# Redesigning a minibinder against a bacterial CTP pyrophosphohydrolase

Target, a bacterial CTP pyrophosphohydrolase: MIFVALAILEQDGRFLMQLRDDIPTILYPGVWGLFGGHLEAGESPEIGLKRELKEEINYEAPSLRYFRSYNDDNLSRYLYHVPLTVELEKLVQTEGQDLALLPPDAIRQGEYYSQKINQTRPLGKIHRQILLDFIELEL

Starting binder, 66 residues: QVRLTPEQREQIEQAFLAVFEAAAARGNEAALRRYRRKIAEAFDRTRHIRNPDDRLVAMYFYMFVK

Structure prediction before any mutation:
């Protein structure tokens, strides 16, 4: 069983997402996805998510609010709402091709333009559905 | 128990190499430190898996699944 914690990073109704590296042999190459990652041994979802946000974008999350869990056969995802309280220029990306704040219409459309690679790329299906659920239930 | 074809094994190995190359290309130490930490954790978390192909697949999912 694999456990991951993921952030619904939100600022003024927009959602911060990462454009994953376009490496054909990795999972979900070249799509927009949420920040977060695999929990380490003995790590709570909250501690793991704070660690991942610091490592992925150098962001000190001021608070985390549990939203819900999504479970597949061998994978459990813990989802947290996380306020983004800094401008994008303050973030330092260490993984992926781009980052951007996506409006709800982009989530509904299922794709968004990346300025860094000058291309429109789809959202990952699972992470898109999580955001659609959040928009419907919490906004 | 997993049994990988030579092609499947090569694809997994190429994923690890390509991600290393992407981290190195960023030109900052934080990206390389993150990659090294993730691979070390994947290796440690899978140390109990005896079958080499099962272990390689488990490391792959640890590295890339969200």
């Amino acid at each position: 069983m694999i456990f991951v914690a993921l952030a619904i990073l939100e600022q003024d109704g927009r959602f911060l997402m990462q454009l994953r590296d376009d490496i054909p042999t990795i999972l979900y190459p070249g799509v927009w996805g949420l920040f977060g990652g695999h929990l380490e041994a003995g790590e709570s979802p909250e501690i793991g998510l704070k660690r991942e946000l610091k490592e992925e974008i150098n962001y000190e999350a001021p608070s985390l609010r549990y939203f819900r869990s999504y479970n597949d056969d061998n994978l459990s995802r813990y989802l947290y709402h996380v306020p983004l309280t800094v401008e994008l220029e303050k973030l330092v990306q260490t993984e992926g091709q781009d980052l951007a704040l996506l409006p709800p219409d982009a989530i509904r459309q299922g794709e968004y333009y990346s300025q860094k690679i000058n291309q429109t790329r789809p959202l990952g299906k699972i992470h898109r559905q999580i955001l659609l659920d959040f928009i419907e239930l919490e906004l | 128990q997993v049994r990988l074809t030579p092609e499947q094994r090569e694809q997994i190995e190429q994923a690890f190499l390509a991600v290393f190359e992407a981290a190195a290309a960023r030109g900052n130490e934080a990206a390389l430190r993150r990659y090294r930490r993730k691979i070390a954790e994947a290796f440690d978390r899978t140390r109990h898996i005896r079958n080499p192909d099962d272990r390689l697949v488990a490391m792959y999912f640890y590295m890339f699944v969200k």

The site had two contrasting faces. The binder's first and third helices met a largely nonpolar target loop containing Ile23, Thr25, Ile26 and Leu27. Its second helix faced the target's acidic Glu40, Glu52, Glu55, Glu56 and Glu95, while its terminal Lys66 reached toward the target's Gly36 and Glu56. All structures and binding outcomes here came from calculation, not experiment.

## Trial 1: Tyr60 to Arg

Changing Tyr60 to Arg in the binder's third helix lowered predicted affinity. Arginine kept the hydrogen bond to the backbone of target Thr25 and the contact with Leu27, but lost Ile26. An aromatic ring probably covered this nonpolar loop better than a flexible, charged chain. Tyrosine stayed.

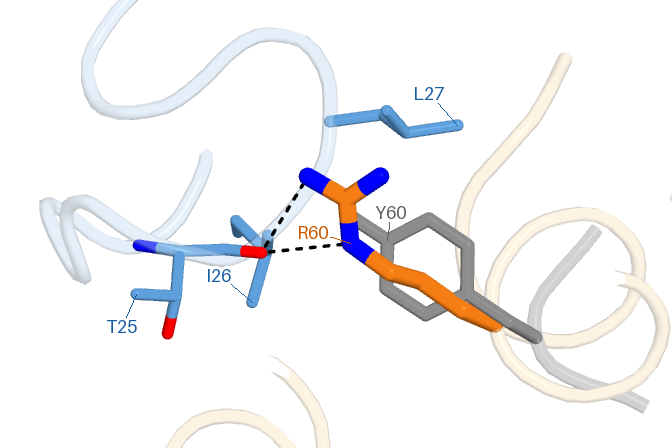
Tyr60 to Arg beside target Thr25, Ile26 and Leu27, with the old side chain gray, the new one orange and target residues blue. The close-ups each come from a single predicted structure, whose polar contacts are dashed; the text goes by what most predictions agree on, which may be fewer bonds.

## Trial 2: Arg34 to Glu

Arg34 to Glu, in the second helix, was predicted to be strongly deleterious and was dropped. Arginine had formed salt bridges with target Glu52, Glu55, Glu56 and Glu95, whereas the variant could not be docked reliably. A carboxylate was presumably repelled by that cluster.

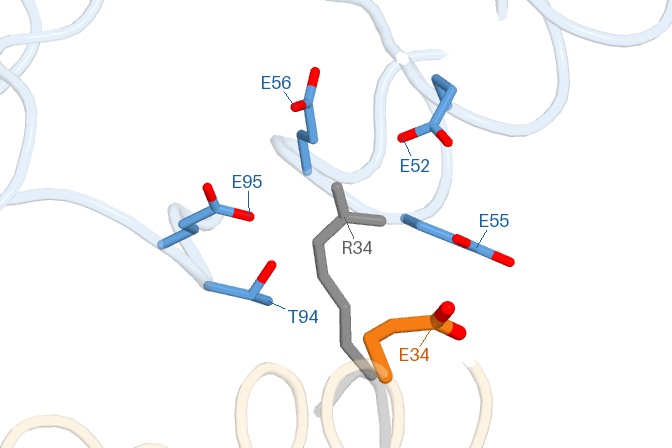
Arg34 to Glu, overlaid on the earlier pose, with target Glu52, Glu55, Glu56 and Glu95.

## Trial 3: Ala31 to Val

The calculation disfavored Ala31 to Val, also in the second helix. Both residues rested against target Thr94, but nearby contacts shifted: binder Arg26 gained a salt bridge to target Asp21, binder Arg37 lost one to Glu52, and binder Arg34 approached the like-charged target Arg51. The branched side chain may have nudged the helix. Alanine remained.

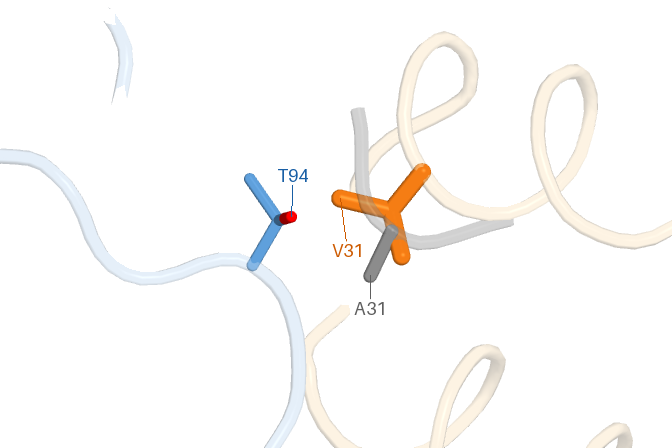
Ala31 to Val next to target Thr94.

## Trial 4: Arg26 to Glu and Tyr60 to Ile

With Arg26 changed to Glu and Tyr60 to Ile, predicted affinity fell sharply, and neither was kept. No dependable binding pose emerged. Arg26, in the first helix, had hydrogen-bonded to the backbone of target Gln93 and Gly96 and lain against Glu95, an unpromising neighbor for an acid. Isoleucine also removed the ring facing target Ile26 and Leu27, so either mutation could have been responsible.

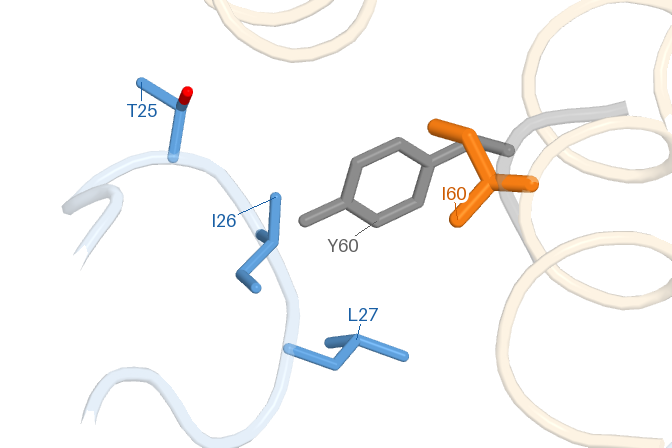
Tyr60 to Ile, overlaid on the earlier pose, with target Thr25, Ile26 and Leu27.

## Trial 5: Ala15 to His

Ala15 to His, in the first helix, was predicted to be very harmful. Alanine had sat against target Thr25 with a backbone hydrogen bond, and histidine left the binder's placement uncertain. There was probably too little room for a ring. The baseline stood.

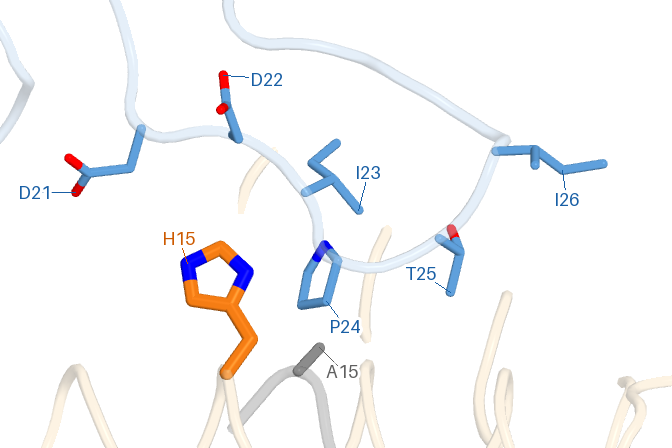
Ala15 to His beside the target loop from Asp21 to Ile26.

## Trial 6: Arg34 to His

Arg34 to His was predicted to be beneficial and became the baseline. Histidine traded arginine's salt bridges for hydrogen bonds to target Glu55 and Glu95, and leaned on Thr94. Elsewhere, binder Asn28 bonded to the backbone of target Gln93, and binder Arg26 and Lys66 paired with target Asp21 and Glu95, respectively. Taken with the glutamate result, this suggested that the acidic cluster suited a compact hydrogen-bond donor, even without a full positive charge.

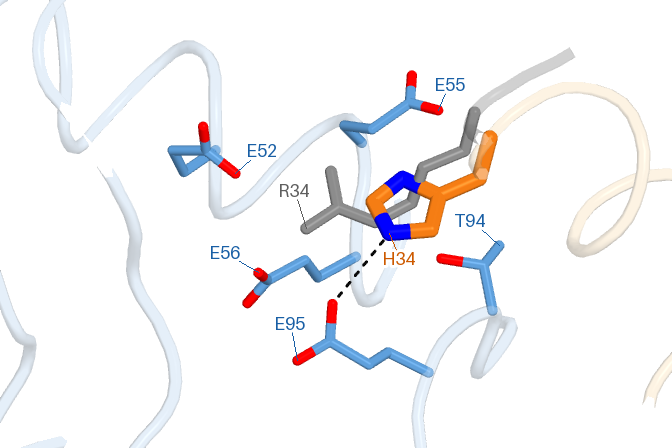
Arg34 to His among target Glu52, Glu55, Glu56, Thr94 and Glu95.

## Trial 7: Ala15 to Pro and Arg45 to Glu

Ala15 to Pro together with Arg45 to Glu was heavily disfavored by the calculation, and both were discarded. Proline touched target Thr25 and Ile26 but lost the backbone hydrogen bond, and may have distorted the helix. At position 45, glutamate bonded to the backbone of target Ala41 instead of Leu39 and left Glu40, perhaps through repulsion. Their effects could not be separated.

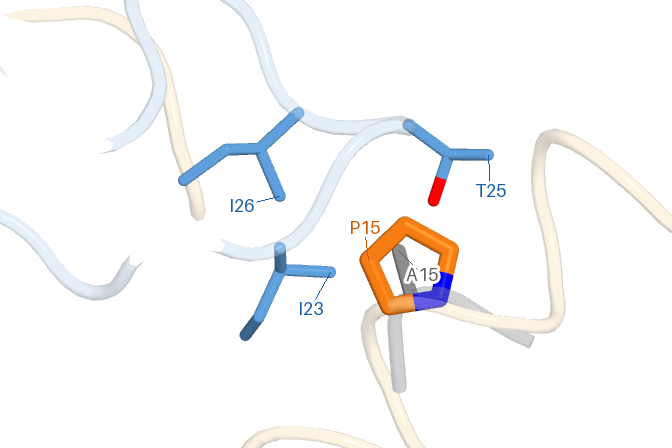
Ala15 to Pro with target Ile23, Thr25 and Ile26.

## Trial 8: Arg45 to Gln

Predicted affinity rose with Arg45 to Gln, which was carried forward. From the second helix, glutamine also switched the hydrogen bond from the backbone of target Leu39 to Ala41, but stayed against Glu40. A shorter, neutral amide seemed to fit this spot without bringing another negative charge to it.

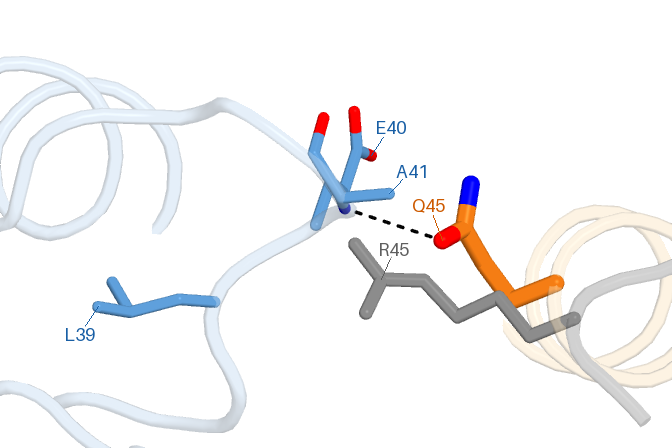
Arg45 to Gln with target Leu39, Glu40 and Ala41.

## Trial 9: Phe61 to His

Phe61 to His, in the third helix, was predicted to be helpful and joined the baseline. The smaller, more polar ring kept its contact with target Ile2 and gave up Leu27, while binder His34 settled against target Glu95. These contacts did not readily explain the gain.

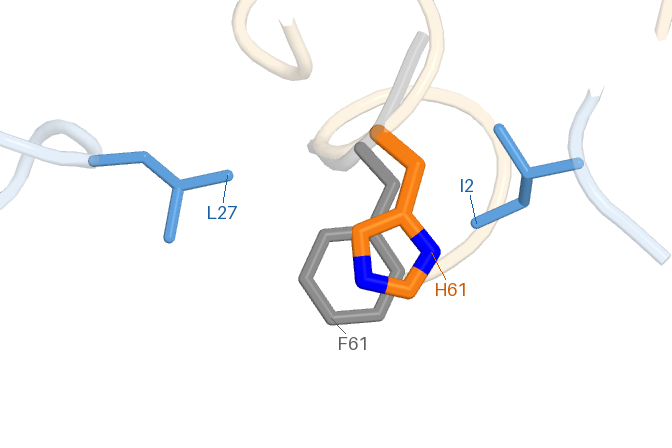
Phe61 to His near target Ile2 and Leu27.

## Trial 10: Ala18 to Met and Phe64 to Val

Combining Ala18 to Met with Phe64 to Val was predicted to be highly deleterious, so the baseline held. The variant found no convincing pose. Alanine had fitted against target Ile23, and phenylalanine had covered Ile26 and Leu27 while its backbone bonded to Arg20. Crowding at the first position, a cavity at the second, or both could have been the cause.

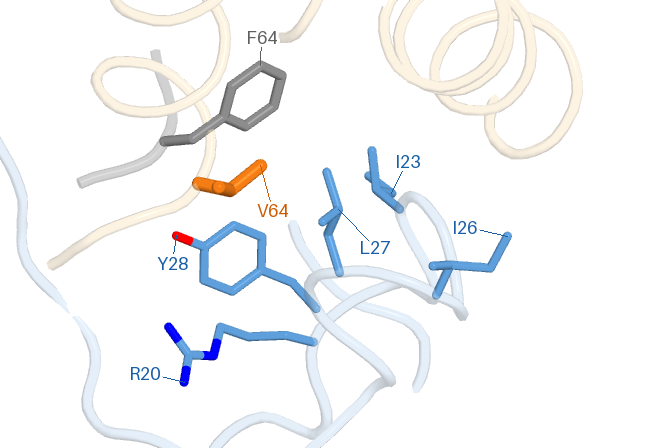
Phe64 to Val with target Arg20, Ile23, Ile26, Leu27 and Tyr28.

## Trial 11: Ala15 to Val

Ala15 to Val brought a large fall in predicted affinity and was rejected. Valine still touched target Thr25, but binder Gln11 no longer did, and binder His34 and Lys38 lost contacts with target Glu95. Even modest bulk here appeared to shift the whole binder.

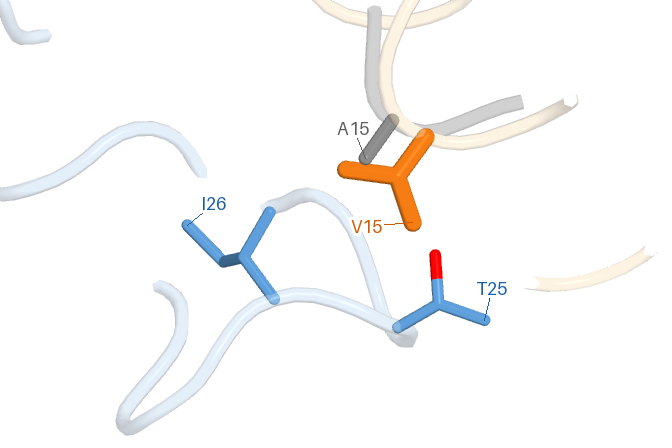
Ala15 to Val beside target Thr25 and Ile26.

## Trial 12: Ala31 to Tyr

Ala31 to Tyr was predicted to be about neutral and was not adopted. The ring spread over target Gln93, Thr94 and Glu95 and bonded to the backbone of Gly96. However, binder Asn28 lost its bond to target Gln93, and binder Tyr35 and Lys38 lost Glu95. Unlike valine, tyrosine apparently made enough new contact to offset what it disturbed.

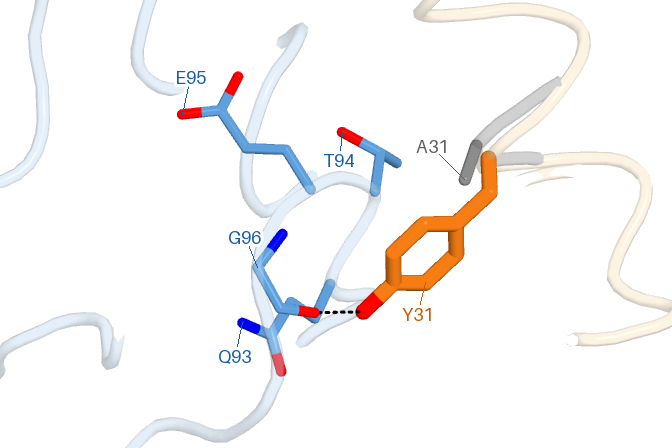
Ala31 to Tyr along target Gln93, Thr94, Glu95 and Gly96.

## Trial 13: Ala15 to Gly and His61 to Phe

The calculation strongly disfavored Ala15 to Gly paired with His61 to Phe, and neither was retained. Glycine made a backbone hydrogen bond to target Thr25 but had no side chain to rest on it, and may have loosened the helix. Phenylalanine touched target Ile2 as histidine had, but reversed an earlier gain. Binder Gln45 also lost its contacts with target Glu40 and Ala41.

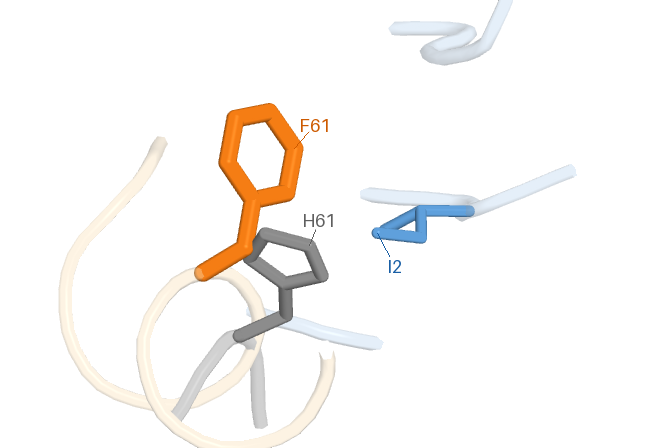
His61 to Phe next to target Ile2.

## Trial 14: Ala15 to Ser and Val65 to Ile

Ala15 to Ser with Val65 to Ile was favored by the calculation, and both entered the baseline. Serine, close to alanine in size, stayed against target Thr25. In the binder's tail, isoleucine kept valine's contacts with target Leu27 and Leu75 and also reached Ile2 and His38. Fuller filling of this largely hydrophobic pocket was a plausible explanation, though neither mutation was tested alone.

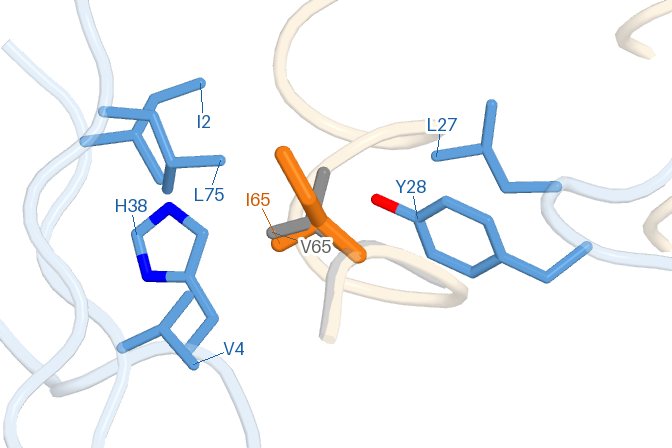
Val65 to Ile among target Ile2, Val4, Leu27, Tyr28, His38 and Leu75.

## Trial 15: Gln45 to Arg and Ile65 to Val

Reverting Gln45 to Arg and Ile65 to Val lowered predicted affinity greatly, and the baseline was unchanged. Arginine returned to the backbone of target Leu39, valine fell short of Ile2 and His38, and binder Lys66 slipped off target Leu6 and Tyr28. This supported glutamine and isoleucine as a pair without apportioning the effect.

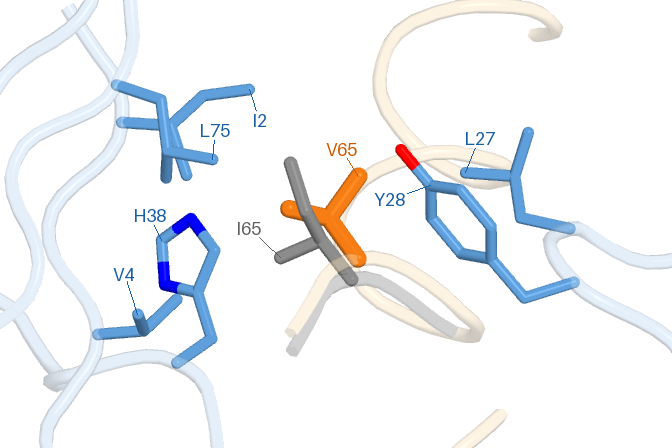
Ile65 to Val among target Ile2, Val4, Leu27, Tyr28, His38 and Leu75.

## Trial 16: Phe64 to Trp and Ile65 to Leu

Phe64 to Trp plus Ile65 to Leu was predicted to be harmful and was set aside. Tryptophan preserved the contacts with target Arg20, Ile26 and Leu27, but leucine missed His38, and binder Tyr60 lost its bond to the backbone of target Leu27. Shape, beyond hydrophobicity alone, seemed to matter at one or both positions.

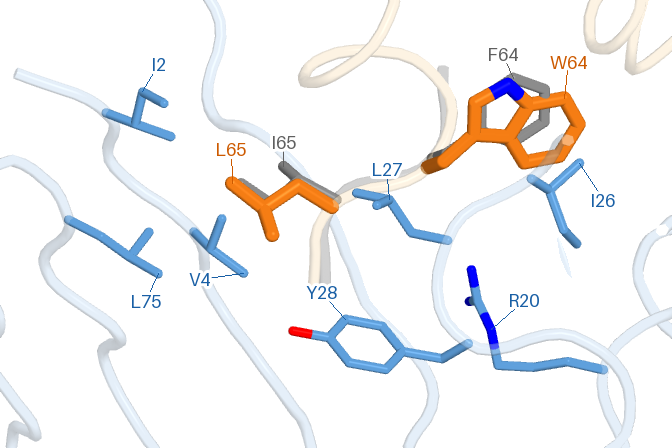
Phe64 to Trp and Ile65 to Leu with target Ile2, Arg20, Ile26, Leu27 and Leu75.

## Trial 17: Tyr35 to His

Predicted affinity fell when Tyr35, in the second helix, became His. Tyrosine had lain against target Glu95, whereas histidine made no lasting contact, and binder His34 and Lys38 also lost contacts with that glutamate. The longer side chain probably helped hold this group together, and it was kept.

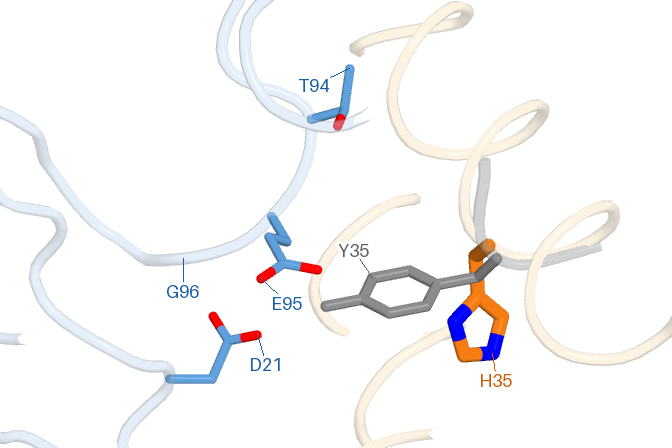
Tyr35 to His near target Asp21, Thr94, Glu95 and Gly96.

## Trial 18: Asn28 to Tyr and Ala30 to Leu

Asn28 to Tyr with Ala30 to Leu was predicted to be severely deleterious and was not kept. Asparagine, in the binder's first loop, had bonded to the backbone of target Gln93, while alanine only grazed Val92 and Thr94. The variant gave no trustworthy pose, perhaps because that bond was lost or the larger residues crowded the turn.

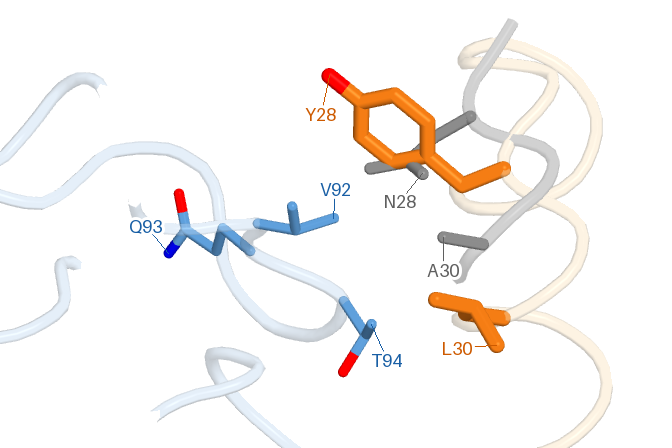
Asn28 to Tyr and Ala30 to Leu beside target Val92, Gln93 and Thr94.

## What this target wants from a binder

The best design came from trial 14 and carried Ser15, His34, Gln45, His61 and Ile65. It was predicted to bind far better than the start, with a confidently modelled interface.

Its sequence: QVRLTPEQREQIEQSFLAVFEAAAARGNEAALRHYRRKIAEAFDQTRHIRNPDDRLVAMYHYMFIK

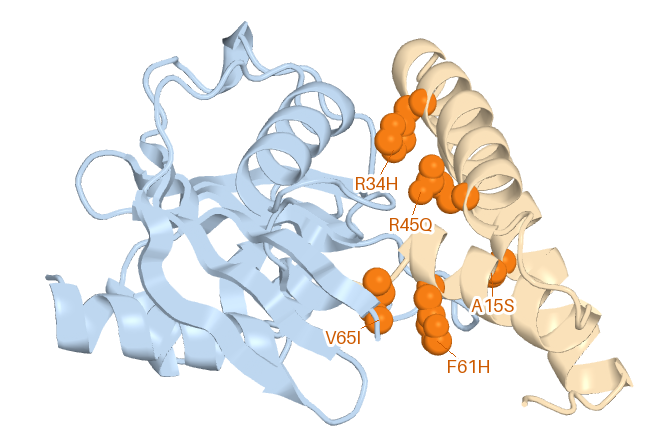
The whole final complex, with the target pale blue, the binder pale orange and side chains that differ from the start as orange spheres.

On the nonpolar face, the predictions favored binder Tyr60 and Phe64 over target Ile26 and Leu27, His61 against Ile2, and Ile65 in the pocket by His38 and Leu75. The evidence for positions 64 and 65 came only from paired mutations. Against target Thr25, binder position 15 suited a small residue, Ala or Ser.

On the acidic face, they favored hydrogen-bond donors: binder His34 by target Glu55 and Glu95, Asn28 by Gln93, and Gln45 by Glu40 and Ala41. Binder Tyr35 supported the contacts at target Glu95, while Arg26, Lys38 and Lys66 supplied the modelled salt bridges.

The calculation disfavored an acid at binder position 34, bulk at 15, valine at 31, histidine at 35 and arginine at 60. Acids at 26 or 45, proline or glycine at 15, and larger residues at 18, 28 or 30 also appeared only in disfavored variants, though each came with a second mutation.